A tyrosine on one helix of the target, a protein-tyrosine-phosphatase from Acidithiobacillaceae, lay in the middle of the binding site, next to an acidic patch formed by an aspartate and a glutamate. The binder was a 117-residue nanobody.

Target sequence: MYKRRAHILFWHPSQPEKAQYAAQLAAELGGEWLIAKANSAEYLWPDLIIALDCDGIPDLERATHTQCKFWPVYSTDPENNLRERILGVIGGFRLLARLDQSTPPQA

Starting binder: QLQLVESGGGLVQAGGSLRLSCTASGSVLNMGWFRQGPGKEREFVASILVKSGYIYYVDSVKGRFTISRDNAKNTLYLQMNSLKSEDTAVYYCAAYAASPTDTERHWGKGTRVTVSS

Co-folded model of the target and the binder:
Amino acid sequence: MYKRRAHILFWHPSQPEKAQYAAQLAAELGGEWLIAKANSAEYLWPDLIIALDCDGIPDLERATHTQCKFWPVYSTDPENNLRERILGVIGGFRLLARLDQSTPPQA
Amino acid sequence: QLQLVESGGGLVQAGGSLRLSCTASGSVLNMGWFRQGPGKEREFVASILVKSGYIYYVDSVKGRFTISRDNAKNTLYLQMNSLKSEDTAVYYCAAYAASPTDTERHWGKGTRVTVSS
Repeated sequence: MYKRRAHILFWHPSQPEKAQYAAQLAAELGGEWLIAKANSAEYLWPDLIIALDCDGIPDLERATHTQCKFWPVYSTDPENNLRERILGVIGGFRLLARLDQSTPPQA
Repeated sequence: QLQLVESGGGLVQAGGSLRLSCTASGSVLNMGWFRQGPGKEREFVASILVKSGYIYYVDSVKGRFTISRDNAKNTLYLQMNSLKSEDTAVYYCAAYAASPTDTERHWGKGTRVTVSS
């Protein structure tokens, strides 16, 4: 029995292109570990909501397991900032899979 | 080793245009442009994700600069229109390799853009 890929929703309060870029970067860096969407109203779908450039999201119905993270994306180096944070999230998924069993699910 | 070679910098009057190019020597995940003006920190300008084509610009250049890529030539372009004196900087090409064993950002040597008033 294999775990499904983690569902991540990237959200930005006013600049949807930042959330879209972040979601696509996440998919390219860790597509075997996650599925990413941007600015979706599907608040019951994600395991993790990542809110960009803000410290709050709308107080809407979420699944009880859904975690939220708040990432400031600075204009001086937003690409490296996003990459490092996304790799950290992927690294957490890899660690949890290793602790669960010796080999994570493939393809 | 991934190498990045920029060209296209020069002297231009305010309101003018320039097109910068950057050719990568190998497969890249993304490519982008940074710039460093006199007495300033290096700052992000624009980036493109090679596989998906998604593009991100810093707010100060939106509507004036256009990033694009020729995948066959492995070459990134920055079309700079309506140039202002504040755009004066050394422009650096940057990329991450599409290799899982090369995790560092690679930089070109830079190309100088001077916008005279």

All structures and binding changes here came from computational prediction, and none was measured at the bench. Numbering runs sequentially along each chain and follows no antibody scheme.

In the starting model, binder Ser47, Leu49 and Tyr56 surrounded that tyrosine, target Tyr21, while binder Arg105 paired with the acidic residues, target Asp77 and Glu79. Each trial made one edit to the parent sequence, meaning the best design up to that point.

Trial 1 put L29S on the binder; predicted affinity fell sharply relative to the parent sequence. Binder Leu29, in CDR1, had rested against target Glu28 and Leu29, and the serine variant could not be placed reliably. A small polar group probably could not replace that nonpolar contact.

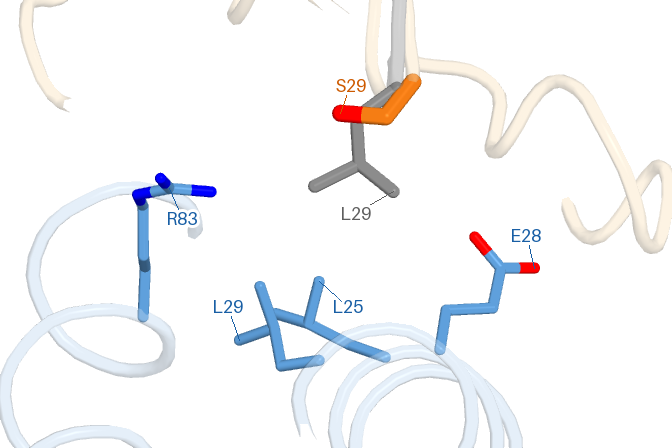
L29S overlaid on the parent pose, with the old side chain gray, the new one orange, and target Leu25, Glu28, Leu29 and Arg83 blue. These views use one predicted model apiece and draw its polar contacts as dashes; the text follows the consensus of the predictions, so the two can differ.

With Y54V in place in trial 2, modelled binding was stronger. In CDR2, the tyrosine had lain against target Gln20 and Gln24, whereas valine met Tyr21 and Gln24. A compact branched side chain seemed to suit this helix face, even though binder Asp59 lost its hydrogen bond to target Gln15. The edit was carried forward.

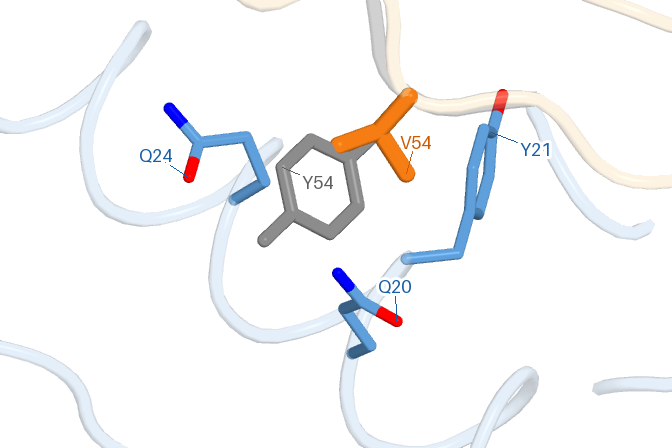
Y54V beside target Gln20, Tyr21 and Gln24.

As I saw it, Y56R in trial 3 was a predicted loss for binding. Binder Tyr56, just past CDR2, had covered target Glu17, Lys18, Tyr21 and Tyr74. Arginine reached target Tyr21 and Pro78 but brought its positive charge near Lys18. Losing the ring was the likely cost, perhaps compounded by repulsion.

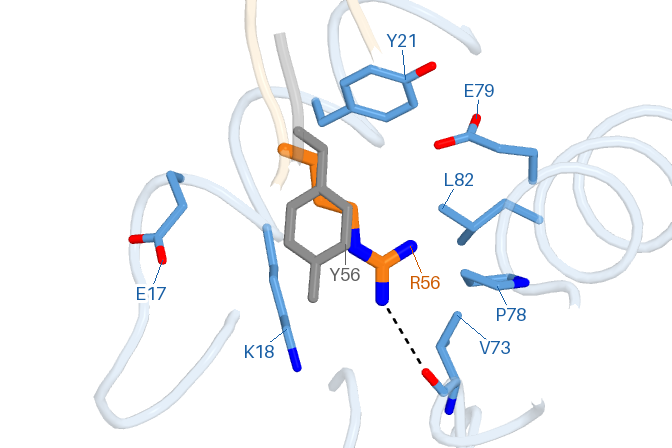
Y56R among target Glu17, Lys18, Tyr21 and Pro78.

My read on Y56G, trial 4, was a drop in computed affinity. Glycine only grazed target Tyr21, giving up the ring's broad contact. New interactions elsewhere, including a salt bridge from binder Asp59 to target Lys18, apparently did not compensate. Both edits at this position pointed to the value of the aromatic surface.

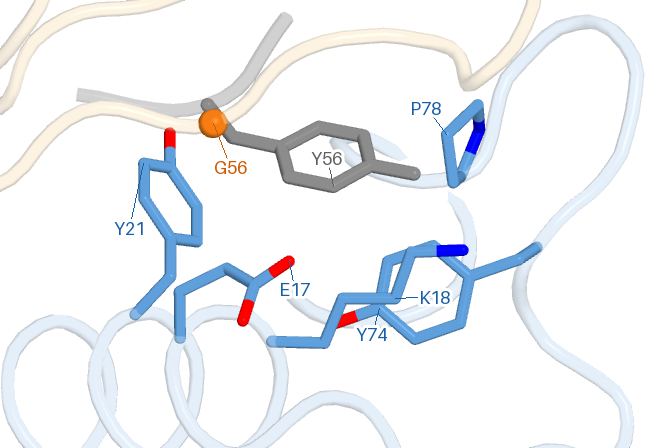
Y56G with target Glu17, Lys18, Tyr21 and Tyr74.

Of the parent sequence and the V54M variant in trial 5, the better predicted binder was the parent. Methionine kept valine's contacts with target Tyr21 and Gln24 and added Gln20. The contacts did not explain the loss, though a flexible chain generally costs more to hold still.

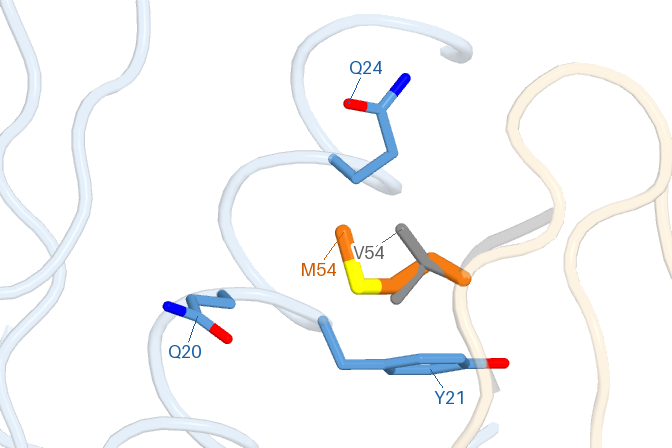
V54M against target Gln20, Tyr21 and Gln24.

Trial 6 introduced N30H in CDR1; predicted affinity decreased. Asparagine had hydrogen-bonded to target Glu79, and histidine kept that bond while adding one to target Arg83. The richer contacts left the result unexplained, and showed that an extra modelled hydrogen bond need not improve a design.

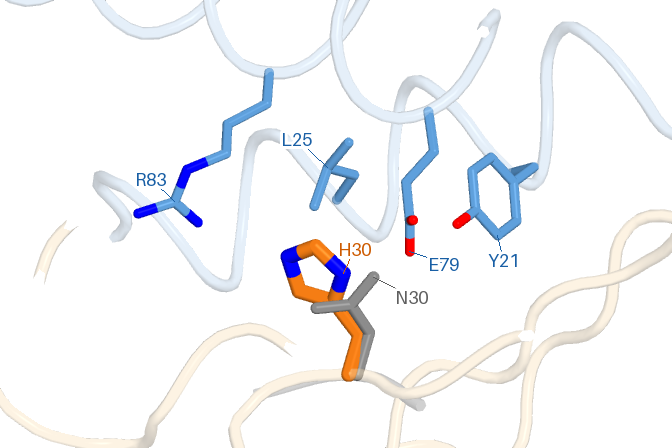
N30H near target Tyr21, Leu25, Glu79 and Arg83.

With K51Y in place in trial 7, binding was predicted to be much weaker. The CDR2 lysine had only brushed target Glu28, and the variant gave no dependable pose. Lost attraction to that glutamate may have mattered, but so light a contact hardly accounted for the size of the drop.

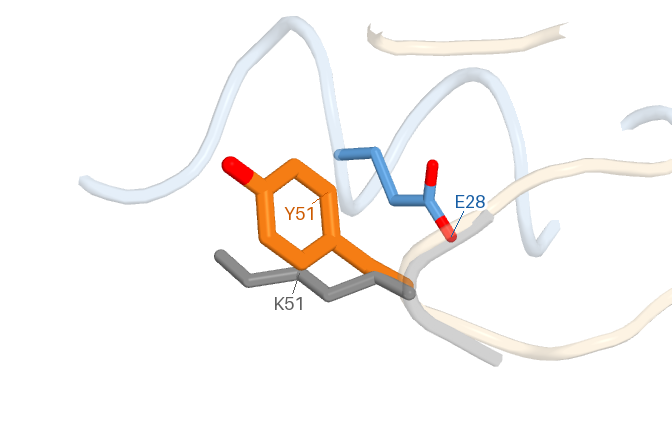
K51Y overlaid on the parent pose beside target Glu28.

I took L29Y, in trial 8, as a large loss for modelled binding. Leucine now sat at the fringe of target Leu25, Glu28, Leu29 and Arg83, and tyrosine pressed more closely on the two leucines. Closer contact did not help, possibly because the rigid, polar-tipped ring suited this edge poorly.

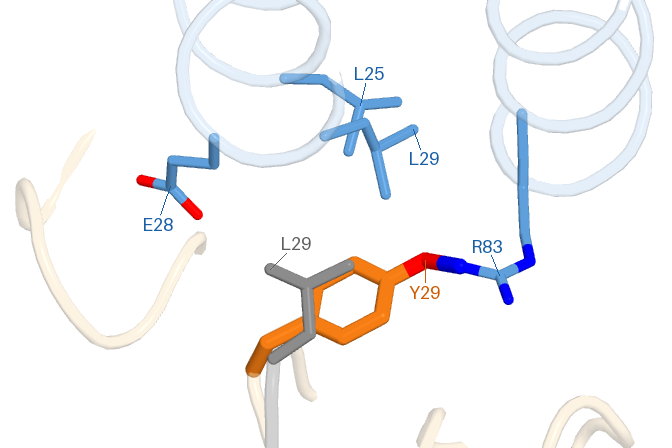
L29Y facing target Leu25, Glu28, Leu29 and Arg83.

Between the parent sequence and R105Y in trial 9, the prediction favored the parent by far. Binder Arg105, in CDR3, had formed salt bridges to target Asp77 and Glu79. The variant's placement was uncertain, plausibly because a neutral ring could not offset those neighboring negative charges.

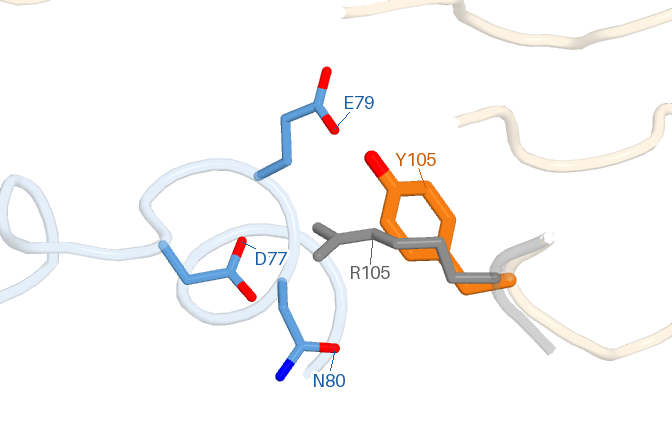
R105Y overlaid on the parent pose with target Asp77, Glu79 and Asn80.

Trial 10 placed N30K on the binder; computed affinity decreased steeply. Asparagine's partner, target Glu79, might have been expected to welcome a lysine, yet no trustworthy complex emerged. Together with the histidine result, this suggested that a short amide fitted here better than larger side chains, whatever their charge.

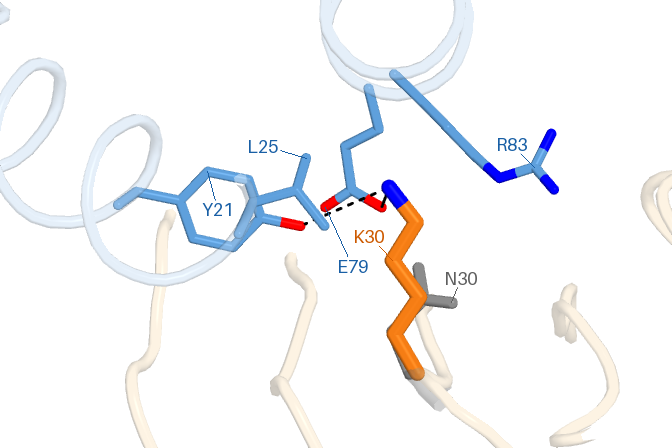
N30K with target Tyr21, Leu25, Glu79 and Arg83.

With Y96E in place in trial 11, expected binding was far weaker. Binder Tyr96, in CDR3, had hydrogen-bonded to target Asn80 and leaned on Arg83. The variant had no reliable pose to inspect, but an added negative charge near target Glu79 was a plausible liability.

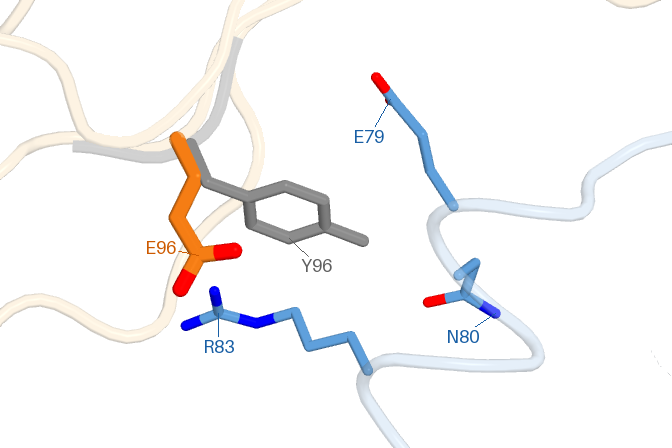
Y96E overlaid on the parent pose near target Glu79, Asn80 and Arg83.

The way I saw it, S47Y in trial 12 was a heavy predicted loss. Binder Ser47, at the base of CDR2, had hydrogen-bonded to both target Tyr21 and Glu79. The variant could not be positioned with confidence, and I inferred that this central spot had little room for a ring.

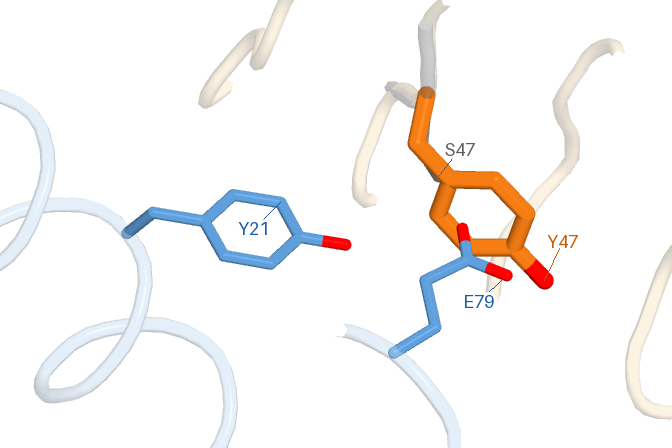
S47Y overlaid on the parent pose beside target Tyr21 and Glu79.

My read on Y96N, trial 13, was a gain in predicted affinity. Asparagine preserved tyrosine's hydrogen bond to target Asn80 and its contact with Arg83, so the ring appeared dispensable. Binder Leu29, Ser47 and Arg105 settled against target Leu25, Tyr21 and Asn80, respectively. Meanwhile, binder Asn30 and Phe44 lost hydrogen bonds, and binder Leu49 lost contact with target Glu28. This mixed exchange offered no clear cause for the gain. The edit joined the parent sequence.

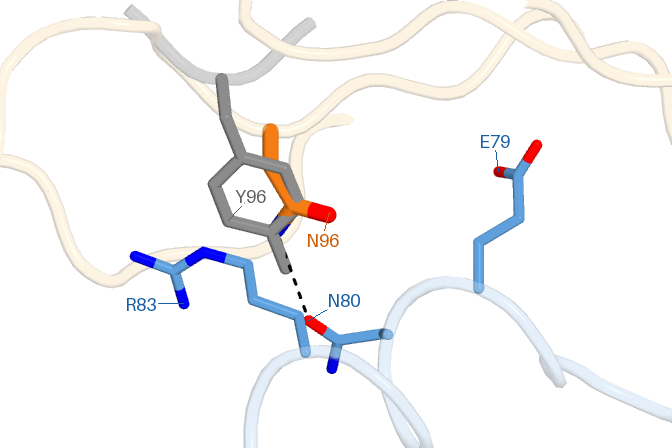
Y96N with target Glu79, Asn80 and Arg83.

Of the parent sequence and the L29F variant in trial 14, the parent was much the better modelled binder. Leucine had been lying against target Leu25, and phenylalanine left the pose unresolved. Since serine and tyrosine had also fared badly, leucine's shape seemed to matter along with its hydrophobicity.

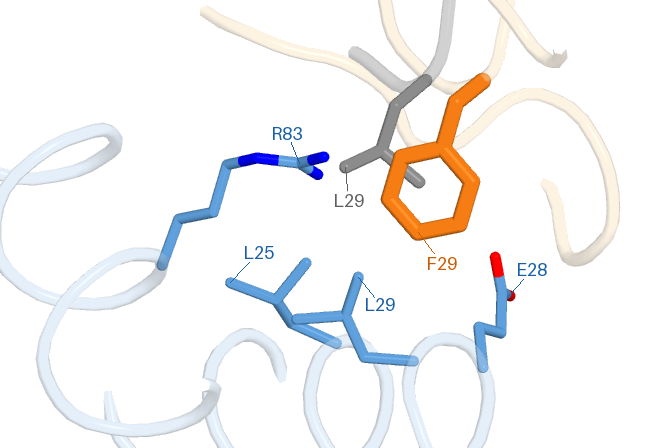
L29F near target Leu25, Glu28, Leu29 and Arg83.

Trial 15 made the edit V54F; predicted affinity dropped far below that of the parent sequence. Valine had fitted against target Tyr21 and Gln24, while phenylalanine yielded no credible arrangement. Valine had now outperformed three larger residues, consistent with a preference for compactness along this helix.

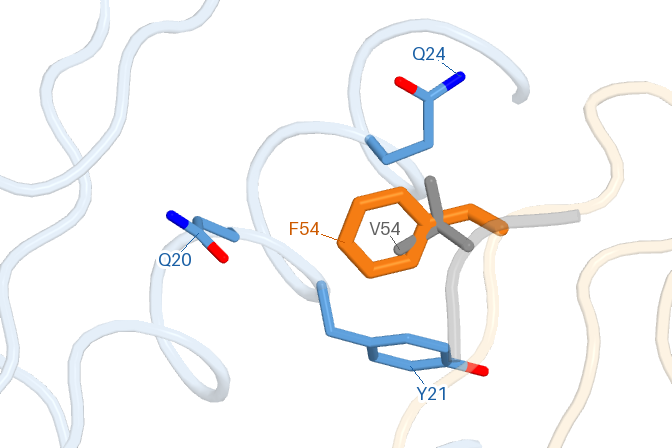
V54F beside target Gln20, Tyr21 and Gln24.

With D102Y in place in trial 16, computed binding was weaker. The CDR3 aspartate had only skimmed target Arg83, and tyrosine made similarly faint contact with Arg83 and Leu87. The cost may have been indirect: although binder Phe44 and Asp59 regained hydrogen bonds, binder Asn96 lost its bond to target Asn80, and contacts with target Leu25 and Glu17 slipped.

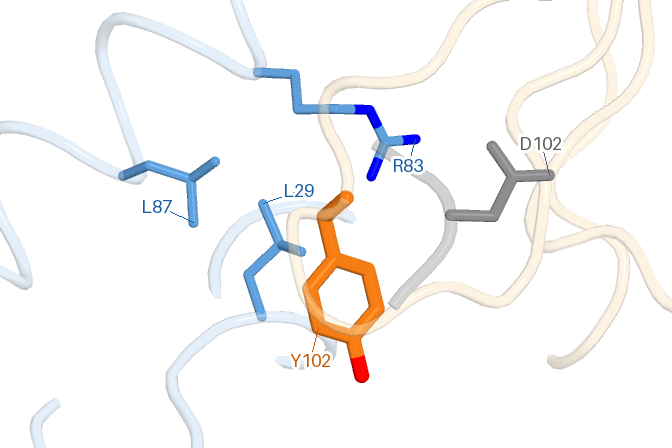
D102Y near target Leu29, Arg83 and Leu87, with the parent binder overlaid on the variant's pose.

I saw S47Y, repeated on the updated parent sequence in trial 17, as another large predicted loss. Tyrosine lay against target Tyr21 and Glu79 but made neither of serine's hydrogen bonds. The binder shifted, and its Asn96 lost the bond to target Asn80, again suggesting crowding at the center.

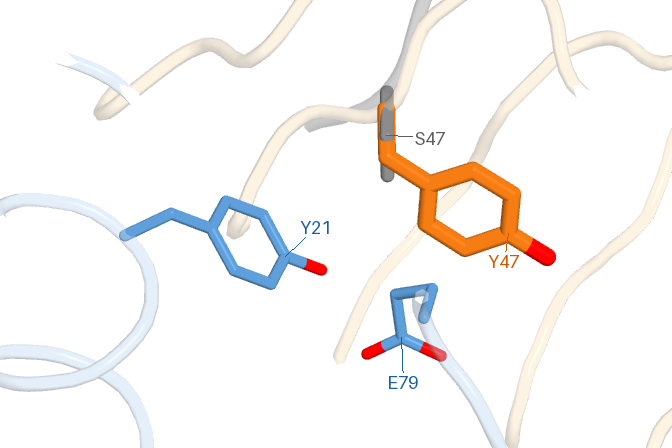
S47Y against target Tyr21 and Glu79.

My read on N96R, trial 18, was a rise in modelled affinity. Arginine kept the hydrogen bond to target Asn80 and the contact with Arg83, and added a salt bridge to Glu79. That pairing presumably outweighed the nearby like charge of target Arg83. Among other shifts, binder Asn30 and Phe44 recovered their hydrogen bonds, while binder Ser47 lost its bond to target Glu79. The edit was kept.

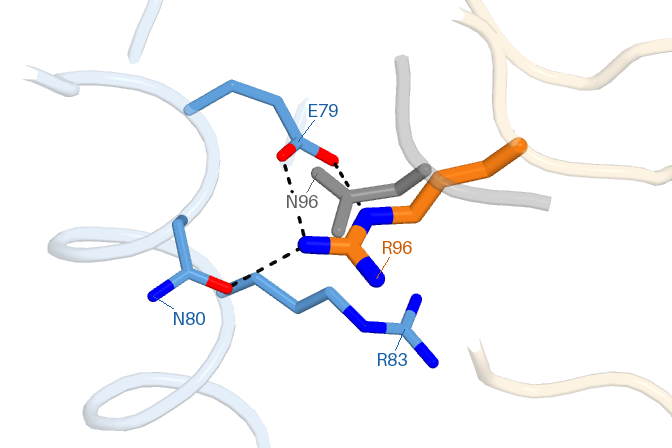
N96R with target Glu79, Asn80 and Arg83.

The best design overall carried Y54V and Y96R, the latter reached by way of asparagine. It was predicted to bind far better than the starting nanobody, and its interface was modelled with confidence.

Final binder: QLQLVESGGGLVQAGGSLRLSCTASGSVLNMGWFRQGPGKEREFVASILVKSGVIYYVDSVKGRFTISRDNAKNTLYLQMNSLKSEDTAVYYCAARAASPTDTERHWGKGTRVTVSS

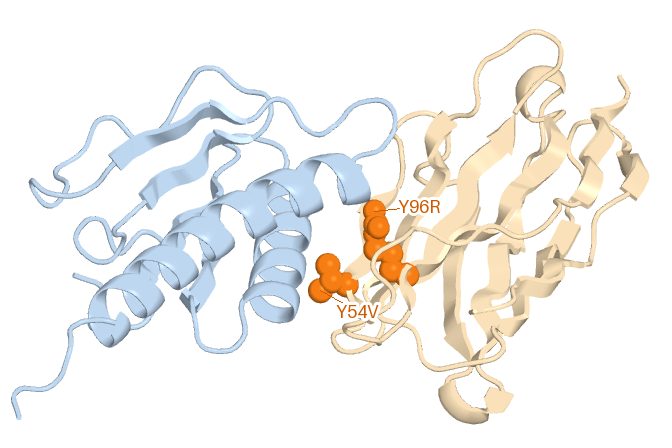
The whole final complex, with the target pale blue, the binder pale orange, and side chains that differ from the start as orange spheres.

The predictions favored a binder that met the target's acidic patch with well-placed arginines. Binder Arg105 bridged target Asp77 and Glu79, binder Arg96 engaged Glu79 and Asn80, and the short amide of binder Asn30 added a hydrogen bond to Glu79. Around target Tyr21, they favored a small hydrogen-bonding serine at binder position 47, a compact valine at 54 and an aromatic tyrosine at 56. At the rim, binder Leu29 and Lys51 were best left in place despite their light contacts. Binder Phe34, Phe44 and Leu49 supplied further packing, and binder Lys62 paired with target Glu17, though no edit tested these four.

The changes to avoid, by these predictions, were rings at binder positions 29, 47, 51, 54, 102 and 105, serine at 29, larger side chains at 30, loss of the ring at 56, and a negative charge at 96. Added positive charge was favored only where it fitted, helping at 96 but hurting at 30 and 56.